User: The target is an Rrf2 family transcriptional regulator from Bacteroidota.

Target sequence: MRLNTKIRYGLRAMIEIALHPEGILQKDISVNQSISTKYLDQIIASLKASGLIIRVSGKRSGYKLTRNAKEISVYDVYKAFEFELDINDCSINSQTCILFEQCNTRSYWCDLNSVIADHMKNKTLADLIK

Starting antibody Fv, with VH and VL each numbered sequentially: VH: QVQLQESGPGLVAPSQSLSITCTVSGFSLTFVRVNWVRQPPGKGLEWLGMISDSGKTYYNSALKSRLSISKDNSKSQVFLKMNSLHTDDTARYYCARDVIGVIDYWGQGTTLTVSS VL: DIVLTQSPASLSASVGETVTITCRASGNIDKKLAWYQQKQGKSPQLLVYYADILEDGVPSRFSGSGSGTQYSLKINSLQPDDFGSYYCQHYYTTSFTFGGGTKLEIK

Structure prediction before any mutation:
């Protein structure tokens, strides 16, 4: 299992935005976190669509969090890029795995998937800033 | 600028198959998802399915047995195929880009008429 | 699949009036709801996402609200350009659905 680049850079962008409660320009996020402008456009779109960030009033490309950093879990950020955590395509979704019902190890992977999801749900942006 | 454009056959006989191509520009298919949505004349919008950035496909459960969505990242094209056409499949067919389910750009659509 | 029930199916109103369109989901969608406007002969256009966030360039007389299973789109001080069809859509699961639509007509 590997976290994809969107999730990794998404989390870095959220941390940067959280450090500027008054708002931060997209170009400053790009510079401070070393994320290309093109890639950051896509990350910002996902974060907005998930209700995690909002445009700062009167600015074209500035952003702030929609709620306190202690109220945003790492799992909330993960879900801005994926609908559900599924560590091996077969752990929770039978539509992606032909052997889903027959797999001898499926309950193990479902359990591990839950442990990972719970860990992400229990960590907040505020926890990562410290 | 982001743009999507559908190209299809216009008129098809019942029981035949539909193939529509969506050509995109201004973004990469390796970064975003593309949806197919149809609208029968005078009726509402019906979601058909989507293809993700990684190539995973998801379909409207009522139509799943007749649908196939694929893409060619290098040609910036997304394809919709639908088998066993019926007159009820007459509609305007759209391809549309989404960001985690929020559809922010729509093509102009292409009209399909299913008639003998 | 989550079913969206949109009401009313059609609505007549005059320029300057305020109207409200509702969208009820068959299960909790956690504000993962978007609203689209479709003018006659045109493609749909995004108005609102995450239940209450306006898309850039959408006039402030549009507003969305709701949570859980109940959502609304409100249009203050209707303009001639606002007449057309409106659709809600959820993105809570990978099986998206649209509401049945609301046709907003000039009285």
């Amino acid at each position: 299992m590997r976290l994809n680049t969107k999730i990794r850079y998404g989390l870095r962008a959220m941390i940067e935005i959280a450090l500027h409660p008054e708002g931060i320009l997209q170009k400053d996020i790009s510079v401070n976190q070393s994320i290309s402008t093109k890639y950051l456009d896509q990350i910002i779109a996902s974060l907005k669509a998930s209700g995690l960030i909002i445009r700062v009033s009167g600015k074209r490309s500035g952003y702030k969090l929609t709620r306190n950093a202690k109220e945003i879990s790492v799992y909330d950020v993960y879900k801005a890029f994926e609908f559900e955590l599924d560590i091996n395509d077969c752990s929770i979704n039978s539509q992606t795995c032909i052997l889903f019902e027959q797999c001898n190890t499926r309950s193990y992977w479902c359990d591990l998937n839950s442990v990972i999801a719970d860990h992400m749900k229990n960590k907040t942006l505020a926890d990562l800033i410290k | 600028q982001v743009q999507l454009q559908e190209s299809g056959p216009g008129l098809v006989a019942p029981s035949q198959s539909l193939s529509i191509t969506c050509t995109v520009s201004g973004f990469s298919l390796t970064f975003v998802r593309v949806n197919w949505v149809r609208q029968p004349p005078g009726k509402g919008l019906e979601w058909l399915g989507m293809i993700s950035d990684s190539g995973k496909t998801y379909y409207n459960s009522a139509l799943k047995s007749r649908l196939s969505i694929s893409k060619d990242n290098s040609k910036s094209q997304v394809f919709l195929k639908m088998n066993s056409l019926h007159t009820d499949d007459t509609a305007r067919y759209y391809c549309a880009r989404d960001v985690i389910g929020v559809i922010d750009y729509w093509g102009q659509g292409t009209t399909l008429t299913v008639s003998s | 699949d989550i079913v969206l029930t949109q009401s009313p199916a059609s609505l007549s109103a005059s320029v300057g009036e305020t109207v409200t369109i509702t969208c009820r989901a068959s299960g909790n969608i956690d504000k993962k709801l978007a609203w689209y406007q479709q003018k006659q002969g045109k493609s749909p256009q995004l108005l609102v996402y995450y239940a209450d966030i306006l898309e850039d360039g959408v006039p402030s007389r549009f507003s969305g609200s709701g949570s859980g299973t109940q959502y609304s789109l409100k249009i203050n001080s209707l303009q001639p350009d606002d007449f057309g069809s409106y659709y809600c859509q959820h993105y809570y699961t990978t099986s998206f659905t649209f509401g049945g639509g609301t046709k907003l007509e000039i009285k």

Reply: Every structure and binding effect discussed here is computed, and none is measured.

User: True or false: VH K56R together with VH I100Y would boost affinity for the target.

Reply: False; predicted affinity goes down. In CDR-H2, VH K56 only grazes target D89, whereas arginine forms a salt bridge with it, hydrogen-bonds to the target D86 backbone and touches target T96. In CDR-H3, however, VH I100 rests against target A49, A80, F81, E82 and F83, and tyrosine keeps only A49. A poor fit for the larger ring may outweigh the arginine's gains, though neither replacement is tested alone. The starting design remains the running best.

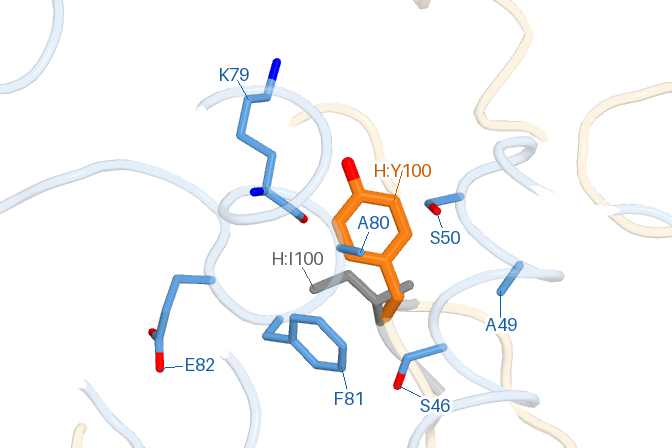
VH I100Y near target S46, A49, S50 and K79 to E82, with the old side chain gray, the new one orange and target residues blue. Here and below, any dashes link polar atoms that lie close in one sampled model; the text follows the consensus of the predictions, so the two can differ.

User: Explain how VL Y91V changes binding.

Reply: It sharply erodes predicted binding and is dropped. VL Y91, in CDR-L3, hydrogen-bonds to the backbone of target A49. Valine has neither the reach nor the hydroxyl for that bond, which may explain the loss, but the mutant cannot be placed reliably on the target.

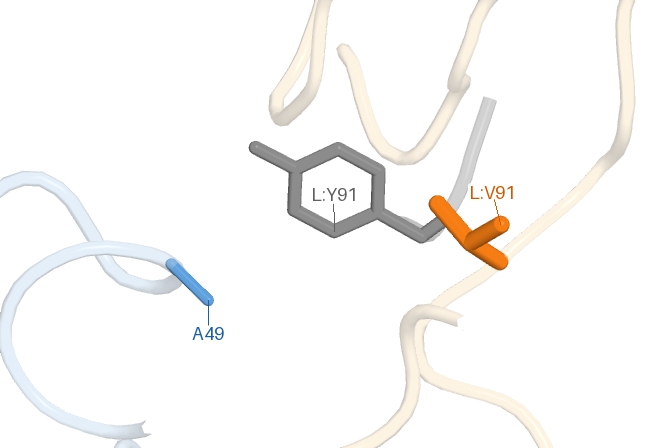
VL Y91V beside target A49.

User: Should the mutant with VH R33L and VH I100L bind worse than the running best?

Reply: Yes, it is expected to bind worse, so neither replacement stays. Leucine at VH 33, in CDR-H1, touches target F83 as arginine does. Leucine at VH 100 holds target A80 to F83 but loses A49, while VH K56 gains contact with target T96. The cost could come from the removed charge, the altered branching at VH 100, or both.

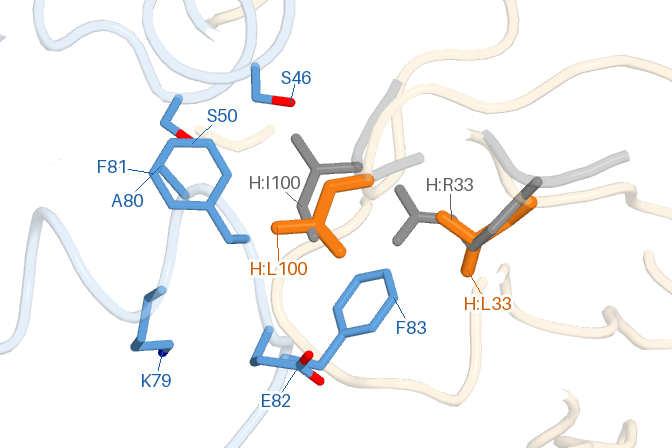
VH R33L and VH I100L with target S46, S50 and K79 to F83.

User: Would VH V102W be preferred over the running best for engaging the target?

Reply: No, the running best is predicted to bind far better. VH V102, in CDR-H3, sits against A49 on a target helix. The tryptophan mutant has no trustworthy modelled arrangement, so crowding by its bulky ring is only an inference.

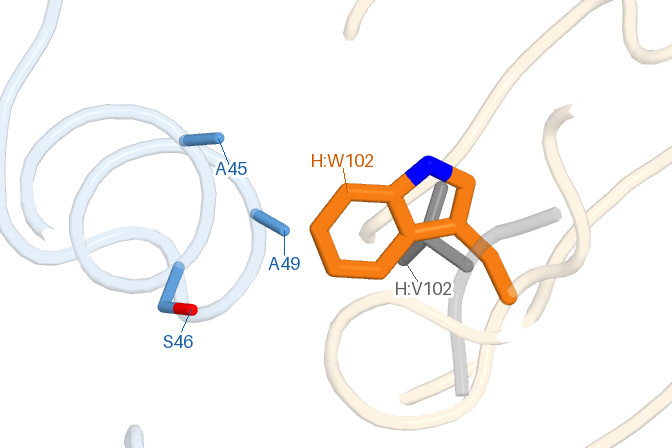
VH V102W with target A45, S46 and A49.

User: True or false: VH F31R would raise affinity.

Reply: False; computed affinity stays level, and phenylalanine remains. Either residue at this CDR-H1 position lies against target Y39 and Q42 and hydrogen-bonds through its own backbone to target K6. Arginine's long stem and flat tip probably stand in for the ring.

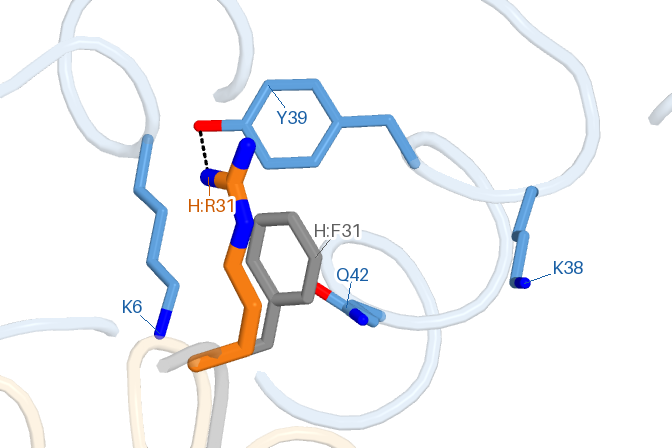
VH F31R with target K6, K38, Y39 and Q42.

User: How does VL T94S change binding?

Reply: It boosts predicted binding, and this mutant becomes the running best. Serine, like threonine, touches target F83 from CDR-L3, but with a methyl group less. Elsewhere, VH I100 loses contact with target A49. These contacts do not explain the gain.

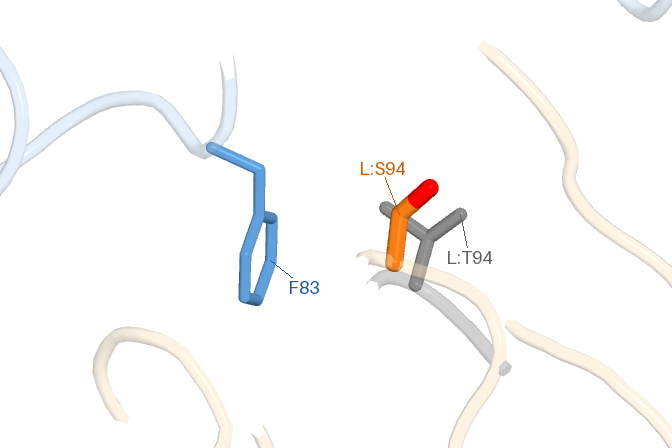
VL T94S beside target F83.

User: Should adding VH I100S and VL K32F make binding worse?

Reply: No, binding is predicted to improve, and both join VL T94S in the running best. Serine gives up the isoleucine's packing along target A80 to F83, instead touching target S46 and hydrogen-bonding to it and to the target A80 backbone. In CDR-L1, VL K32 holds a positive charge near target K79, while phenylalanine is neutral and leans on target S50. VH R33 loses a hydrogen bond to the target F81 backbone, and VH D53 is no longer close to the similarly charged target E82. Less repulsion and a better polar fit may both help, but neither replacement can take the credit alone.

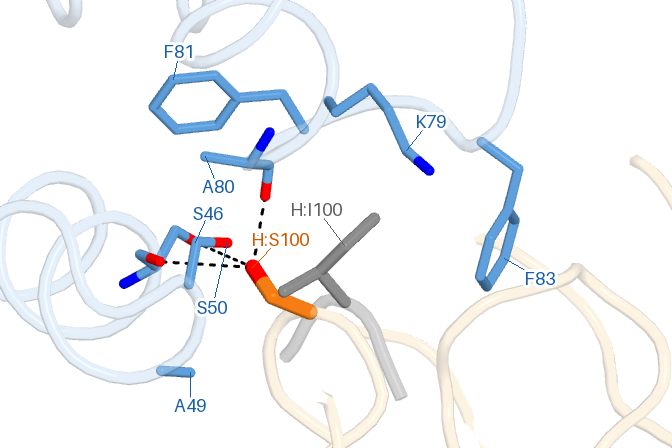
VH I100S with target S46, A49, S50, K79, A80, F81 and F83.

User: Would VH V99I be preferred over the running best?

Reply: No; neither is predicted to bind better, so valine stays. This CDR-H3 valine meets target A45 and S46, and isoleucine meets only A45. The extra carbon appears to buy nothing on this helix.

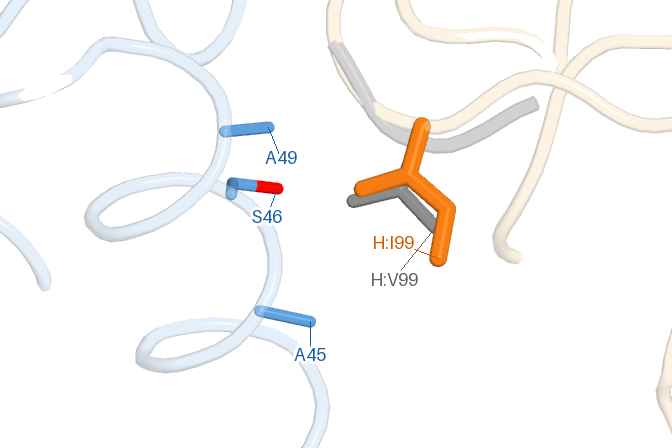
VH V99I with target A45, S46 and A49.

User: True or false: VL Y92I would increase affinity.

Reply: False; modelled affinity is about the same, and tyrosine is retained. The backbone of VL Y92, in CDR-L3, hydrogen-bonds to target K79, whereas isoleucine makes no lasting contact. That bond seems to contribute little in this design.

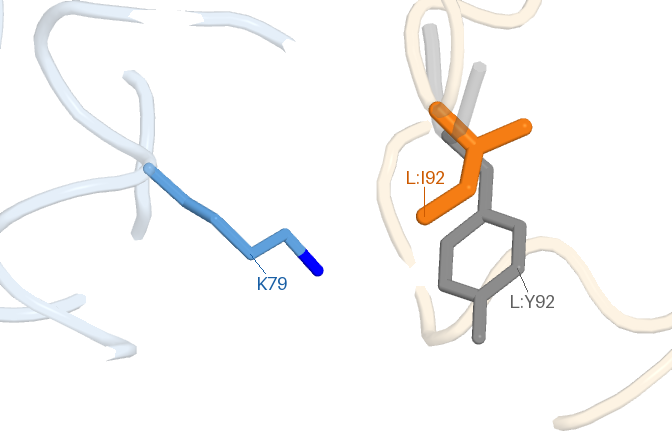
VL Y92I beside target K79.

User: Briefly, what do VL Y49W and VL Y50V together do to binding?

Reply: They greatly weaken predicted binding and are discarded. At framework position VL 49, tryptophan keeps the tyrosine's contacts with target K48 and A49. In CDR-L2, VL Y50 covers target S50 and G51, but valine reaches only G51. Losing a broad ring over those small residues is a plausible cause, although the tryptophan's bulk could also matter.

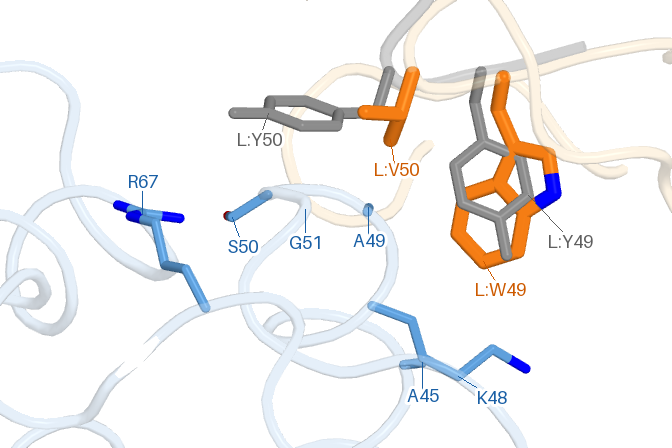
VL Y49W and VL Y50V with target A45, K48 to G51 and R67.

User: Should VL Y92F bind worse than the running best?

Reply: No, it is expected to bind about equally, and the running best stands. Phenylalanine only brushes target K79, without the tyrosine's backbone hydrogen bond. As with isoleucine, this suggests that neither the bond nor the hydroxyl is essential here.

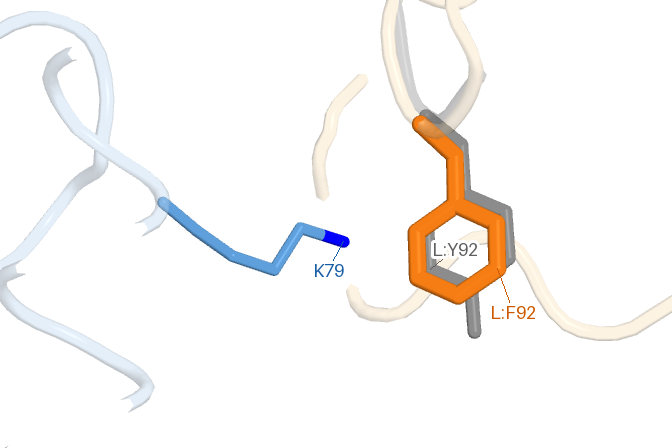
VL Y92F beside target K79.

User: Would VL Y49L be the preferred choice for engaging the target?

Reply: No; the two are about even in predicted binding, so tyrosine stays. Leucine preserves the contacts with target K48 and A49, while VH S100 loses its hydrogen bond to target S46. An aromatic ring is apparently optional at VL 49.

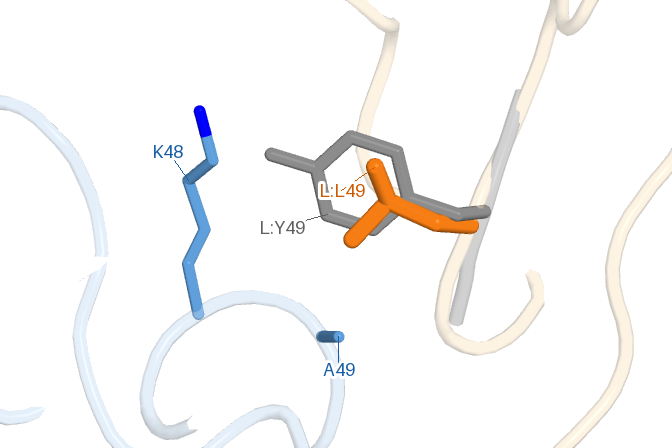
VL Y49L with target K48 and A49.

User: True or false: VL I53N would boost affinity.

Reply: False; predicted affinity holds steady, and the replacement is not kept. Isoleucine and asparagine both just skim target K48 from CDR-L2, consistent with a peripheral position that accepts nonpolar or polar side chains. VL Y49 loses its contact with target K48 at no evident cost.

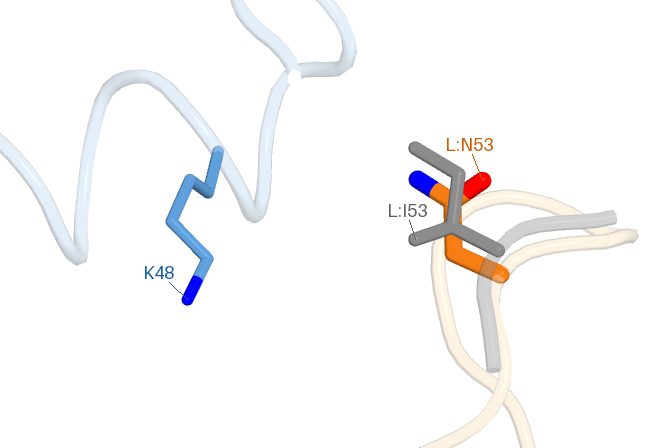
VL I53N beside target K48.

User: Explain briefly how VH F31L affects binding.

Reply: It leaves computed binding as is, so phenylalanine stays. Leucine keeps the contacts with target Y39 and Q42 and makes a backbone hydrogen bond to target K6 that the running best lacks. VH S100 also switches a hydrogen bond from target S46 to S50. Taken with arginine, this suggests that several sizeable side chains can cover the patch.

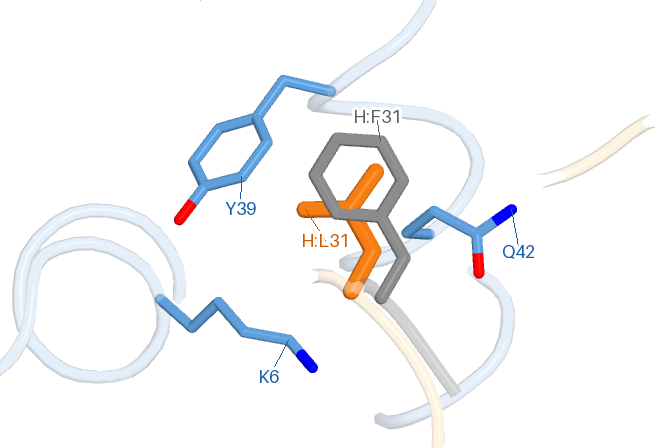
VH F31L with target K6, Y39 and Q42.

User: Should VH S100G bind worse than the running best?

Reply: No, it is predicted to bind better and becomes the running best. Glycine gives up the serine's hydrogen bonds to target S46 and the A80 backbone, and only lightly touches target S46, A49 and A80. Meanwhile, VL F32 and VL Y92 both gain packing against target K79. Removing the side chain may free CDR-H3 to adjust and let the VL loops settle closer, repaying the lost bonds.

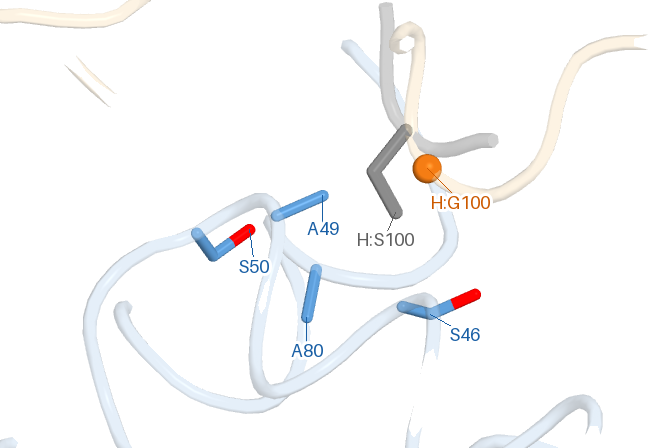
VH S100G with target S46, A49, S50 and A80.

User: Would a mutant with VL F32Y and VL T93D be preferred?

Reply: No, the running best has the stronger predicted binding and is kept. VL F32 touches target S50 and K79, but tyrosine retains only S50, and VL Y92 also stops packing against K79. At VL 93, in CDR-L3, threonine and aspartate alike scarcely reach target F83. The looser fit around target K79 may be responsible, though the added hydroxyl and added charge cannot be judged separately.

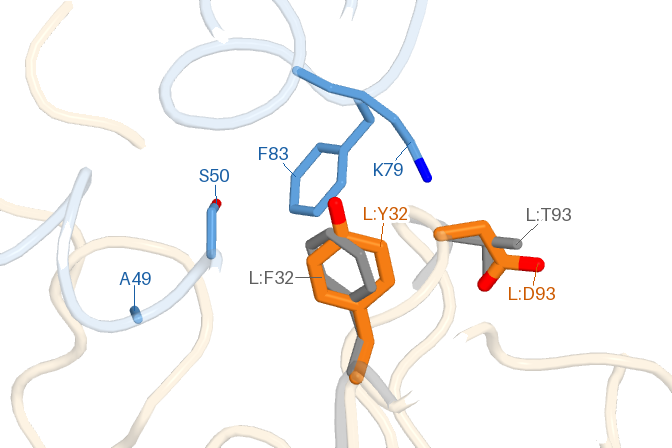
VL F32Y and VL T93D with target A49, S50, K79 and F83.

User: True or false: VH Y58E with VL F32M would raise affinity.

Reply: False; predicted affinity falls, and neither is carried forward. VH 58, in CDR-H2, has no persistent target contact as tyrosine or glutamate. Methionine at VL 32 loses the ring's hold on target S50 and K79. VL Y92 also loses its packing and backbone hydrogen bond with target K79, and VH M50 parts from target F83. The flat ring may support this region better than a flexible chain, but an indirect effect of VH Y58E remains possible.

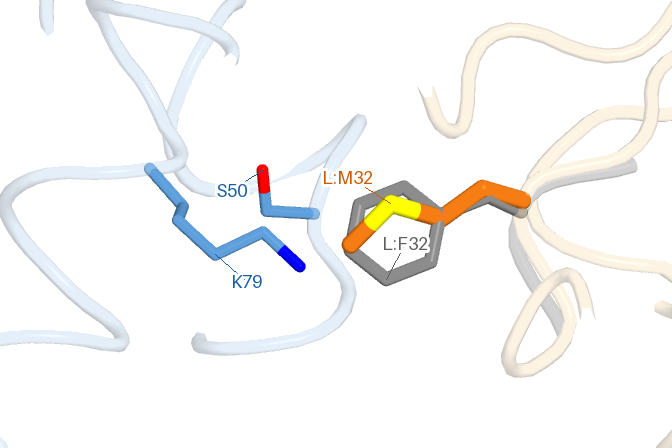
VL F32M with target S50 and K79.

User: Which design is best overall?

Reply: It is the one carrying VH I100G, VL K32F and VL T94S. It is predicted to bind far better than the start, and its interface is modelled with confidence.

Final sequence: VH: QVQLQESGPGLVAPSQSLSITCTVSGFSLTFVRVNWVRQPPGKGLEWLGMISDSGKTYYNSALKSRLSISKDNSKSQVFLKMNSLHTDDTARYYCARDVGGVIDYWGQGTTLTVSS VL: DIVLTQSPASLSASVGETVTITCRASGNIDKFLAWYQQKQGKSPQLLVYYADILEDGVPSRFSGSGSGTQYSLKINSLQPDDFGSYYCQHYYTSSFTFGGGTKLEIK

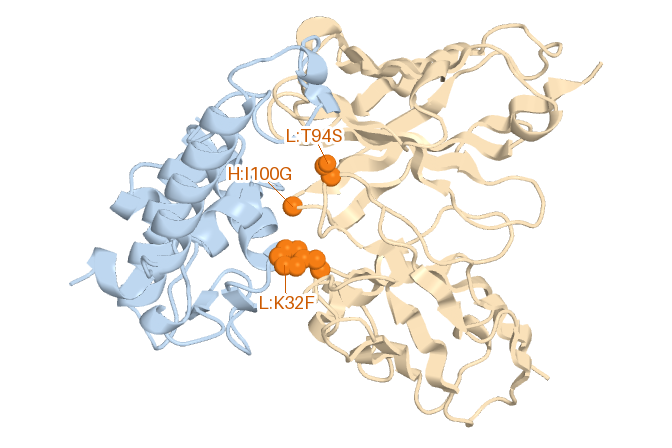
The whole final complex, with the target pale blue, the binder pale orange and the side chains that differ from the start as orange spheres.

User: What does this target want from a binder?

Reply: The predictions favor close coverage of target A45 to G51 by VH V99, VH V102, VL Y49, VL Y50 and VL Y91, the last also hydrogen-bonding to the target A49 backbone. Target F83 is surrounded by VH R33, VH M50, VL F96 and VL S94, where serine beats threonine. VH F31 covers target K38, Y39 and Q42. Salt bridges join VH D53 to target K6 and VL D56 to target R55, although no mutant tests them.

They also favor very little bulk at VH 100, where glycine does best, and a neutral ring at VL 32, where phenylalanine meets target S50 and K79. The evidence for VL 32 comes entirely from paired replacements. VH 31, VH 99, VL 49, VL 53 and VL 92 tolerate the single replacements tried without gaining from them.

The clearest things to avoid are valine at VL 91, tryptophan at VH 102 and the combination of VL Y49W with VL Y50V. More tentatively, the predictions disfavor large side chains at VH 100 and a positive charge beside target K79.